# Designing a minibinder for a Rountreeviridae single-stranded DNA-binding protein

The target is a single-stranded DNA-binding protein from Rountreeviridae.

Target sequence: MALQFNTIGFINFNKDYNKVLKSGAITVSFTSSTKNKDGEYETQYFNGLIPAKLAQHVKPFLNKELVKISGIASQAQKGYINFTILEVQQYKKETKSDVTDNDLPF

Starting minibinder: SPSMAKLISQKGNYYLFAVAYENGRGLLVMKEDDDGTAYQLATVNIDSVKPSEVKEVVDGQREQVEELGYEMTDEEIDEATELIQERLEEIS

Here is the predicted structure of the unmutated complex.
Amino acid sequence: MALQFNTIGFINFNKDYNKVLKSGAITVSFTSSTKNKDGEYETQYFNGLIPAKLAQHVKPFLNKELVKISGIASQAQKGYINFTILEVQQYKKETKSDVTDNDLPF
Amino acid sequence: SPSMAKLISQKGNYYLFAVAYENGRGLLVMKEDDDGTAYQLATVNIDSVKPSEVKEVVDGQREQVEELGYEMTDEEIDEATELIQERLEEIS
């Protein structure tokens, strides 16, 4: 099973949880937010993989801004889902961020 | 990984996933159309919603789904609602 997914959210790299693999691929956490019964947004979290060839393109967006995220959701062992990110696009005009790339290990 | 999503069930071209919220467990419904594109139709925090509230939540997400390029039909809202409600009854 392989499903295309699209969402709007943040992509986060936290060195306590995320890694750069030997291939150069990057594990990340990405978010999606949806309205609850009270009209307030609640956030879901997903584990994602950024292929090595996309890592430098995605780097400026990490830990910073809301982005459009698309890729493939595929079934792994025991019904778990791997999310492979294949495209990241600016969602809104970028506002300046105090978060820097200096903490990234790539 | 603490944020792993898991496929629970499939009904035709509708897929039901377990997902994680920051403060709870979630259910996600995706629908695959004829060209193989899948659309996220609805996501619900099952630790804070009752079965009777699911349709209102799913319908309230129509605008977000439209922003992602997909206009949900009333039938899709009803099907997504039913899938979520059935799962909530199973785990209650």
């Amino acid at each position: 099973m392989a499903l295309q997914f699209n969402t709007i959210g943040f992509i986060n790299f936290n060195k306590d949880y995320n890694k750069v693999l030997k291939s150069g691929a990057i594990t990340v956490s990405f978010t999606s937010s949806t309205k609850n019964k009270d009209g307030e947004y609640e956030t879901q979290y997903f584990n994602g993989l950024i292929p090595a060839k996309l890592a430098q393109h995605v780097k400026p967006f990490l830990n910073k801004e809301l982005v459009k995220i698309s890729g493939i959701a595929s079934q792994a062992q025991k019904g778990y889902i791997n999310f492979t990110i294949l495209e990241v696009q600016q969602y809104k005009k970028e506002t300046k961020s105090d978060v820097t790339d200096n903490d990234l290990p790539f | 990984s603490p944020s792993m999503a898991k496929l629970i069930s499939q009904k035709g071209n509708y897929y039901l996933f377990a997902v994680a919220y920051e403060n709870g467990r979630g259910l996600l419904v995706m629908k695959e159309d004829d060209d193989g594109t899948a659309y996220q139709l609805a996501t619900v925090n099952i630790d804070s919603v009752k079965p009777s509230e699911v349709k209102e939540v799913v319908d309230g997400q129509r605008e977000q789904v439209e922003e992602l390029g997909y206009e949900m039909t009333d039938e899709e809202i009803d099907e997504a609602t039913e899938l979520i409600q059935e799962r909530l009854e199973e785990i209650s």

All structures and outcomes here are computed predictions, and none has been tested in the lab.

## T43I+G60K+Q61F

With T43I+G60K+Q61F, the modelled interaction gets weaker. In the starting binder, strand residue T43 rests against the target's Q44. On the binder's helix, G60 grazes target K35, while Q61 touches target T34 and hydrogen-bonds to the K35 backbone. Phenylalanine cannot make that bond, but this candidate has no reliable placement, and no single replacement can be blamed.

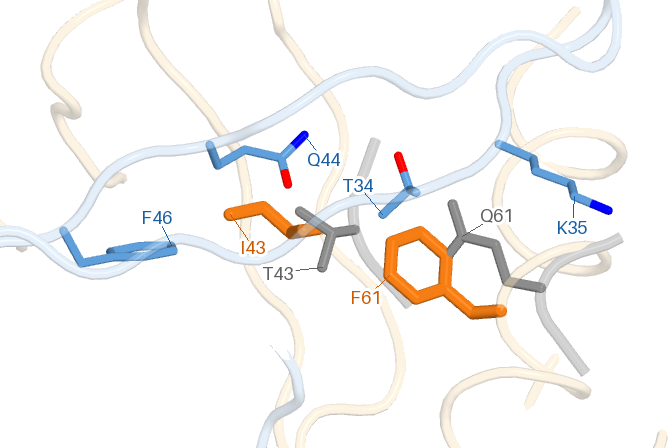
T43I and Q61F near target T34, K35, Q44 and F46, with old side chains gray, new ones orange and target residues blue. Dashes in these pictures mark polar contacts in a single prediction; some don't hold up in repeat predictions, and the text doesn't count them.

## Q61N

Q61N is predicted to bind more weakly than the starting design. Asparagine keeps glutamine's amide on a chain one carbon shorter, so it may struggle to reach the target's K35 backbone in this setting. The complex is too uncertain to confirm that.

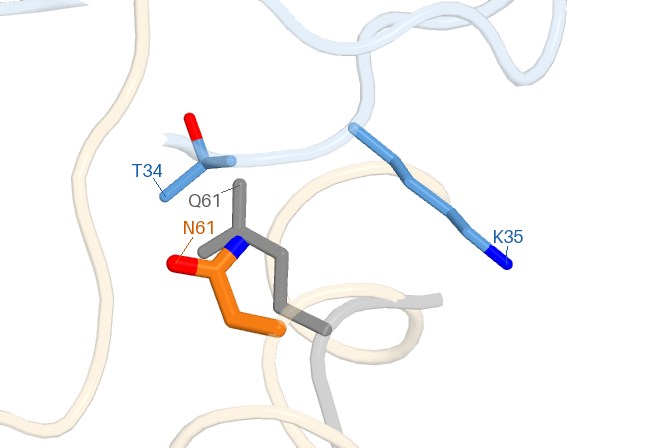
Q61N beside target T34 and K35.

## M4P

Predicted affinity rises with M4P, making this the best design so far. Both methionine and proline lie against the target's Y80, but proline also restricts the backbone and may steady the loop before the binder's first strand.

Elsewhere, binder S1 meets target Y17, binder T43 hydrogen-bonds to target Q44, and binder N45 bonds to target E42. Binder S3 leaves target Y45 and F46, and binder E53 loses its salt bridge to target K37.

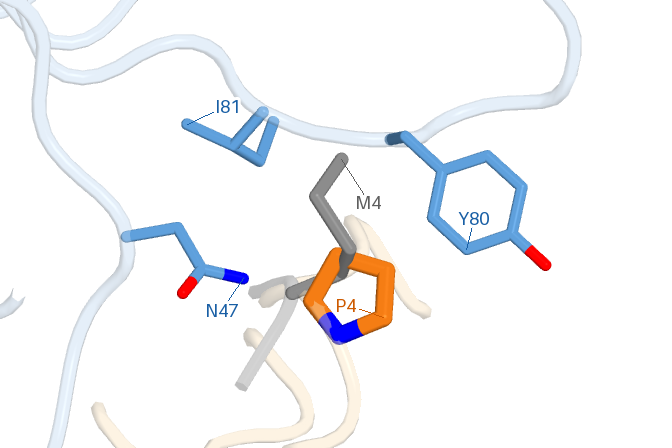
M4P with target N47, Y80 and I81.

## E53Q

E53Q makes the modelled interaction far weaker, leaving no dependable binding mode. The binder's E53, on the helix, sits against the target's K37. Glutamine is similar in size but neutral, which suggests that the negative charge matters even without a salt bridge in the current model.

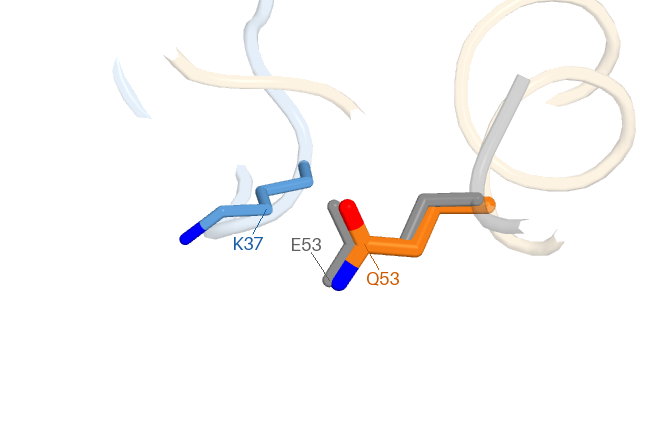
E53Q next to target K37.

## N45D

N45D is far inferior by the score. The binder's N45, on its fourth strand, hydrogen-bonds to the target's E42. Aspartate removes the donor and puts a negative charge near that glutamate. Repulsion is a plausible cause, although the new complex cannot be modelled with confidence.

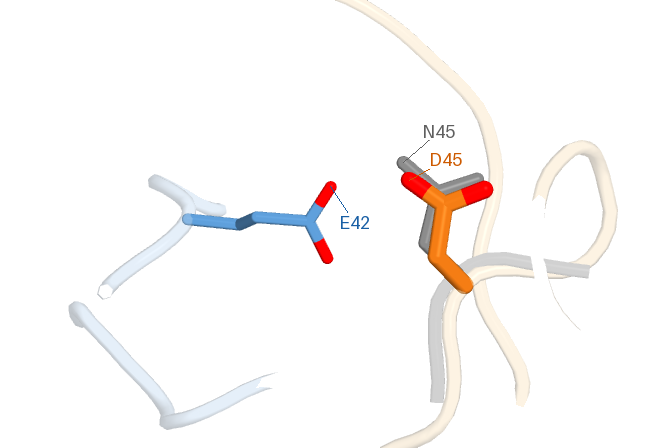
N45D and target E42, with the two designs superimposed.

## Y21D

Predicted affinity falls steeply with Y21D. From a binder loop, Y21 lies along the target's E42, T43 and Q44 and makes hydrogen bonds to T34 and Q44. The prediction finds no convincing fit for the aspartate candidate, perhaps because a short acid covers little of this surface and brings a like charge toward E42.

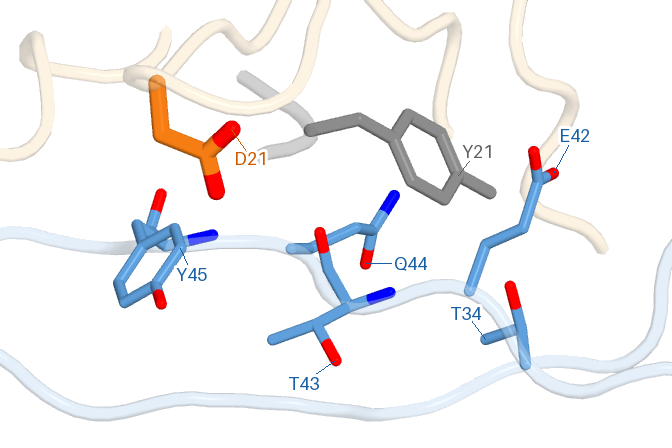
Y21D in an overlay of the two designs, with target T34, E42, T43, Q44 and Y45.

## T43S

T43S is predicted to bind much more tightly and joins M4P in the best design so far. The binder's threonine touches target T34 and Q44 and hydrogen-bonds to Q44. Serine keeps the bond but gives up the packing, and binder Q64 loses its contacts with target S33 and T34. Dropping a methyl group may ease a tight fit, but the contacts alone do not explain so large a gain.

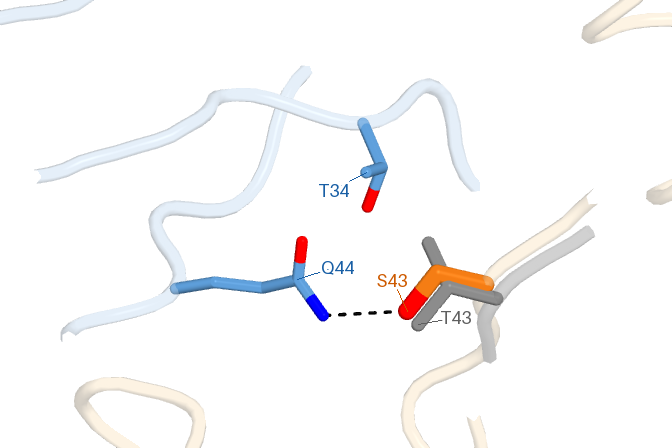
T43S alongside target T34 and Q44.

## Q64E

The modelled interaction weakens with Q64E. Glutamine at this binder helix position hydrogen-bonds to the target's K35 backbone, whereas glutamate leans against target Y41 and bonds to it instead. In these surroundings, the new contact apparently does not repay the loss.

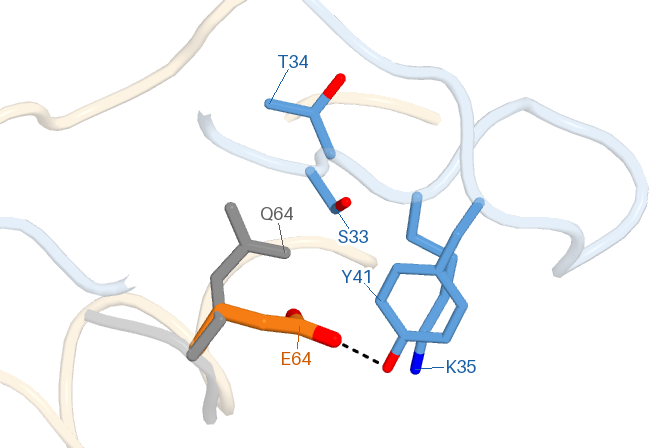
Q64E among target S33, T34, K35 and Y41.

## S3L+P4N+E53Y

S3L+P4N+E53Y is predicted to bind far more weakly. Binder L3, like the serine before it, only skims the target. Binder N4 trades proline's contact with target Y80 for contacts with N47 and F83 and bonds to the N47 and I81 backbones. Binder Y53 still touches target K37, but carries no charge. Losing the rigid proline or the acid could outweigh the new bonds, though their effects cannot be separated here.

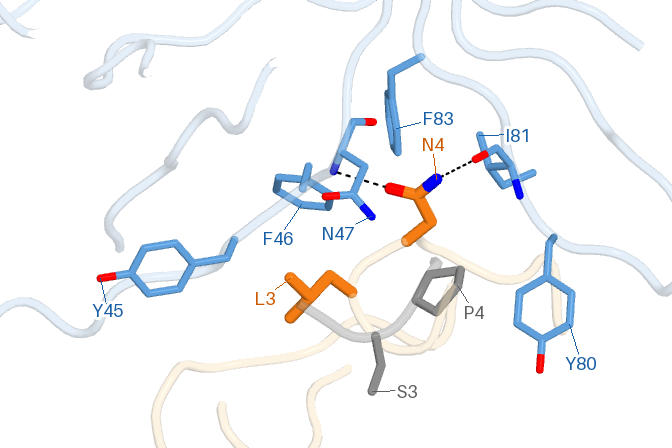
P4N and S3L with target Y45, F46, N47, Y80, I81 and F83.

## Y21Q

Y21Q sends predicted affinity sharply down. Where the binder's tyrosine spans target E42, T43 and Q44 and bonds to T34, glutamine touches only Q44. Binder Q40 gains a hydrogen bond to target S32 and the salt bridge from binder E53 returns, but these seem insufficient to replace the ring in this design.

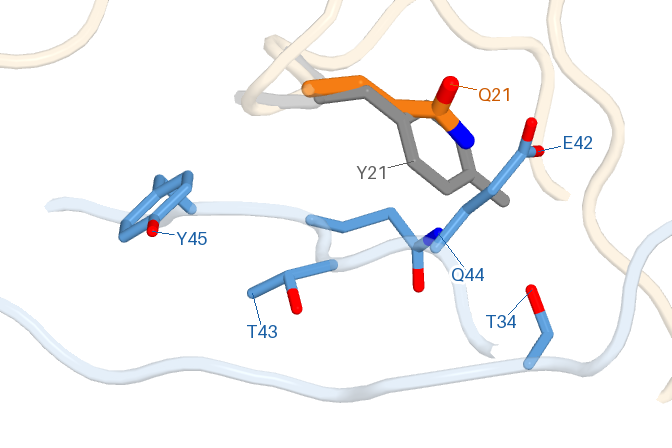
Y21Q facing target T34, E42, T43, Q44 and Y45.

## Y15F+Y21F+M30K

Y15F+Y21F+M30K is inferior by the score, and the binder docks differently. Y15 had rested on the target's M1 and L3, while F15 makes no lasting contact. Binder F21, lacking the hydroxyl, moves to a patch that includes target M1, L3 and I81. At binder position 30, methionine's contact with target L3 and F5 gives way to lysine's hydrogen bonds with Q44 and the Y45 backbone. A charge may be unwelcome on that nonpolar patch, but any of the replacements could drive the shift.

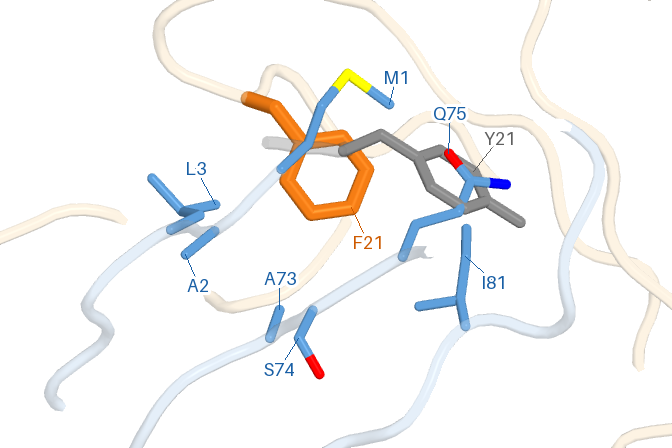
Y21F with the two binders superimposed, showing target M1, A2, L3, A73, S74, Q75 and I81.

## Y21Q+Q61N+Q64E

With Y21Q+Q61N+Q64E, the modelled interaction gets much stronger, and all three replacements enter the best design so far. Binder Q21 gives up tyrosine's bond to target T34, but touches E42 and hydrogen-bonds to Q44. Binder N61 keeps the bond to the target's K35 backbone and now nestles against that residue. Binder E64 exchanges its own backbone bond for a salt bridge with K35, and also bonds to target Y41.

Each replacement fared worse alone, though Q61N was tested on the starting design. Together they may let the helix settle around K35, where E64 by itself formed no salt bridge. The gain belongs to the combination.

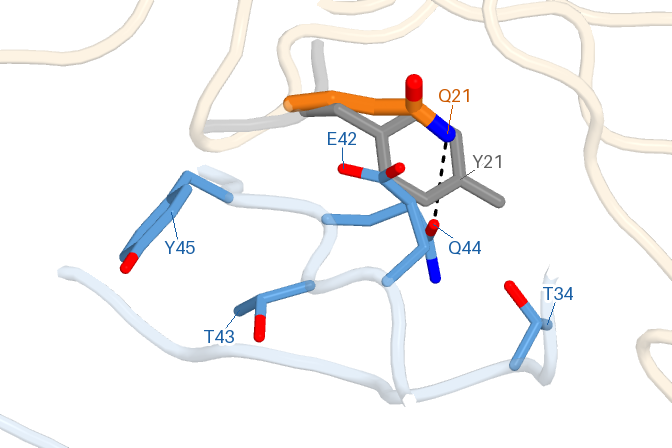
Y21Q with target T34, E42, T43, Q44 and Y45.

## V19A

V19A is predicted to bind much more weakly, with no trustworthy docking arrangement. On the binder's second strand, V19 fits against the target's Q44 and F46. Alanine probably leaves a gap beside the aromatic ring, and it is also less suited to a strand than valine.

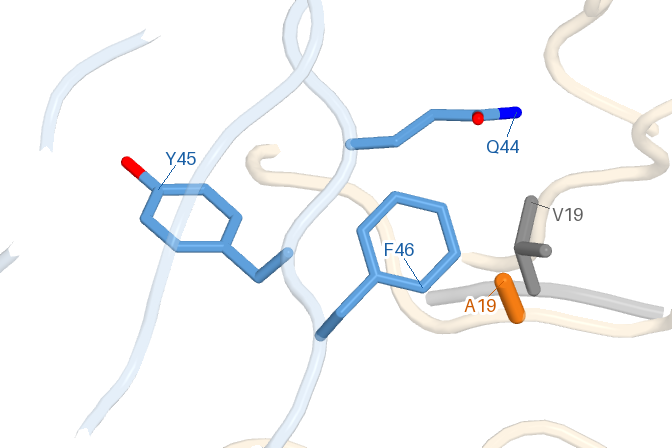
V19A near target Q44, Y45 and F46.

## E53N

Predicted affinity drops a long way with E53N. The binder's glutamate lies against target K37 and forms a salt bridge with it, while the shorter, neutral asparagine hardly reaches it. As with E53Q, the missing charge is the likely cause.

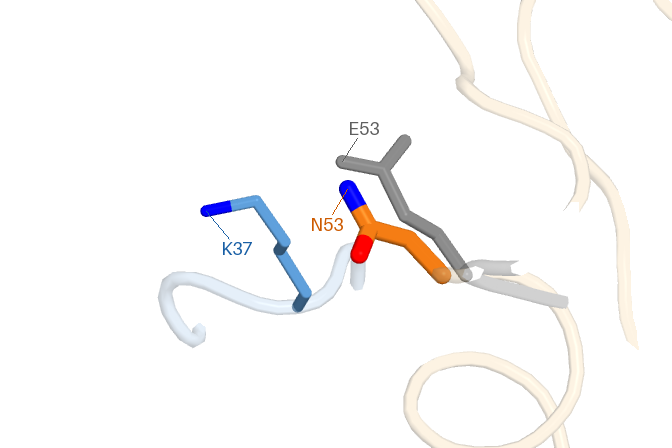
E53N opposite target K37.

## F17I

F17I leaves predicted affinity about the same and is not kept. On the binder's second strand, phenylalanine touches the target's L3 and I81, and isoleucine retains only I81. Small contacts shift elsewhere, with binder L28 reaching target F46 as binder A5 leaves it. A smaller nonpolar side chain seems adequate here.

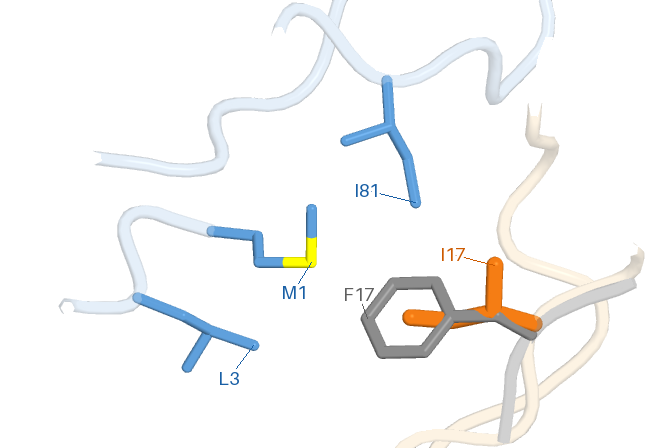
F17I beside target M1, L3 and I81.

## S1R

By the score, S1R is roughly level with the best design so far, which stays in place. Arginine keeps serine's contact with target Y17 and extends to N47. The binder's terminus is probably mobile enough that this extra reach counts for little.

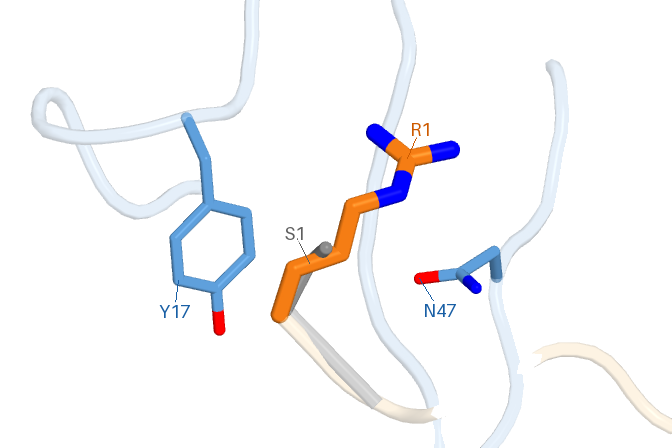
S1R with target Y17 and N47.

## E53D

The modelled interaction holds about steady with E53D, so the binder keeps its glutamate. Aspartate preserves both the packing and the salt bridge with target K37. Since the similarly sized asparagine fared so poorly, charge appears to matter more than length.

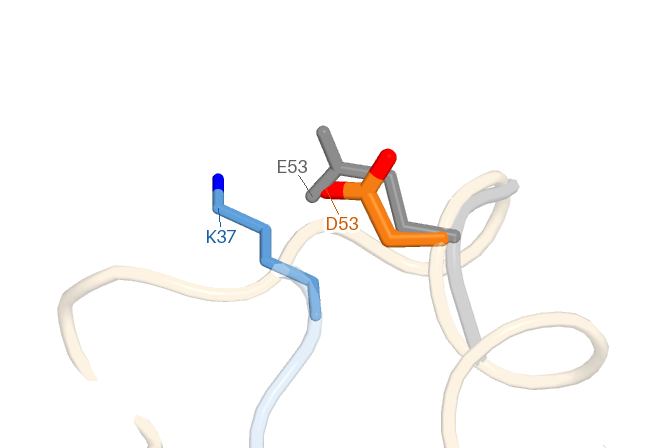
E53D and target K37.

## E63L

E63L makes little difference to predicted binding and is not carried forward. The binder's E63 only brushes target K35, and leucine has no persistent contact. With binder E64 already paired to that lysine, this neighboring acid looks dispensable.

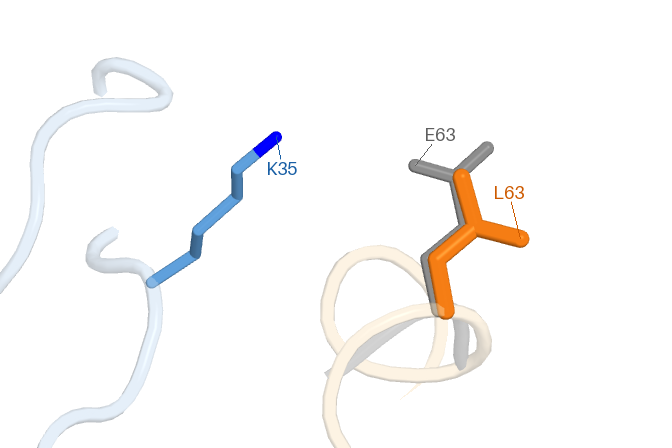
E63L near target K35.

## K6I+A20I+E53I

K6I+A20I+E53I makes the modelled interaction far weaker, and the binder's placement becomes uncertain. Before the change, binder K6 lies against target G79 and Y80, binder A20 pairs its backbone with target Y45, and binder E53 forms the salt bridge to K37. Branched isoleucines might crowd the strand pairings, but losing the acid could be enough, given the earlier neutral replacements.

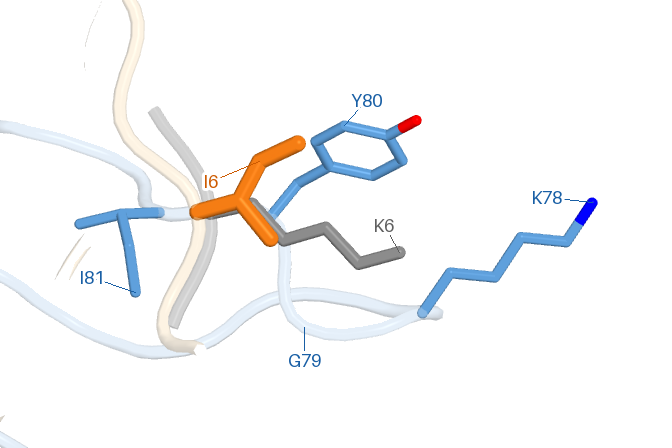
K6I in a superposition of the two designs, with target K78, G79, Y80 and I81.

## The final design

The best design overall carries M4P+Y21Q+T43S+Q61N+Q64E. It is predicted to bind much more tightly than the starting design, with a confidently modelled interface.

Final sequence: SPSPAKLISQKGNYYLFAVAQENGRGLLVMKEDDDGTAYQLASVNIDSVKPSEVKEVVDGNREEVEELGYEMTDEEIDEATELIQERLEEIS

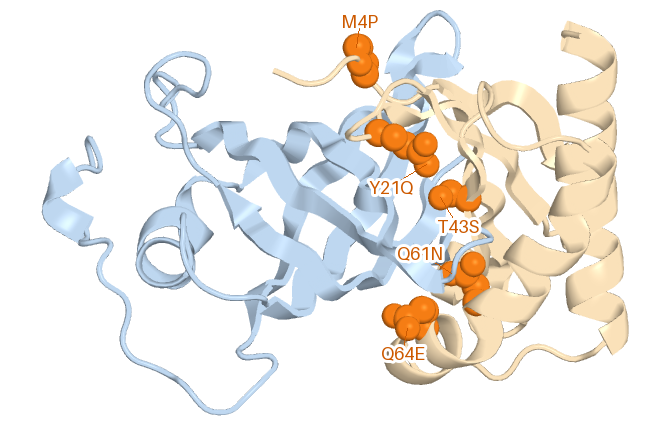
The final complex, with the target pale blue, the binder pale orange and side chains that differ from the start as orange spheres.

## What this target wants from a binder

The predictions favor a binder that pairs its backbone with the target's strands: binder A5 and L7 with target I81 and G79, binder A20 and E22 with target Y45 and T43, and binder A38 with target Q4. Nonpolar side chains fill in around those pairings. Proline suits binder position 4 beside target Y80, position 19 needs more bulk than alanine against target F46, and position 17 accepts phenylalanine or isoleucine against target I81.

The polar side of the interface favors an acid, glutamate or aspartate, at binder position 53 facing target K37, and a small serine at position 43 bonding to target Q44. Binder N61 and E64 suit target K35 and Y41 when they arrive together with Q21. Without that set, tyrosine is preferred at position 21. Binder positions 1 and 63 tolerate the replacements tried.

The predictions argue against neutralizing binder position 53, shrinking V19, or putting aspartate at binder position 21 or 45 near the target's E42. They also caution against dismissing a replacement on its solo result, since its value can depend on what changes with it.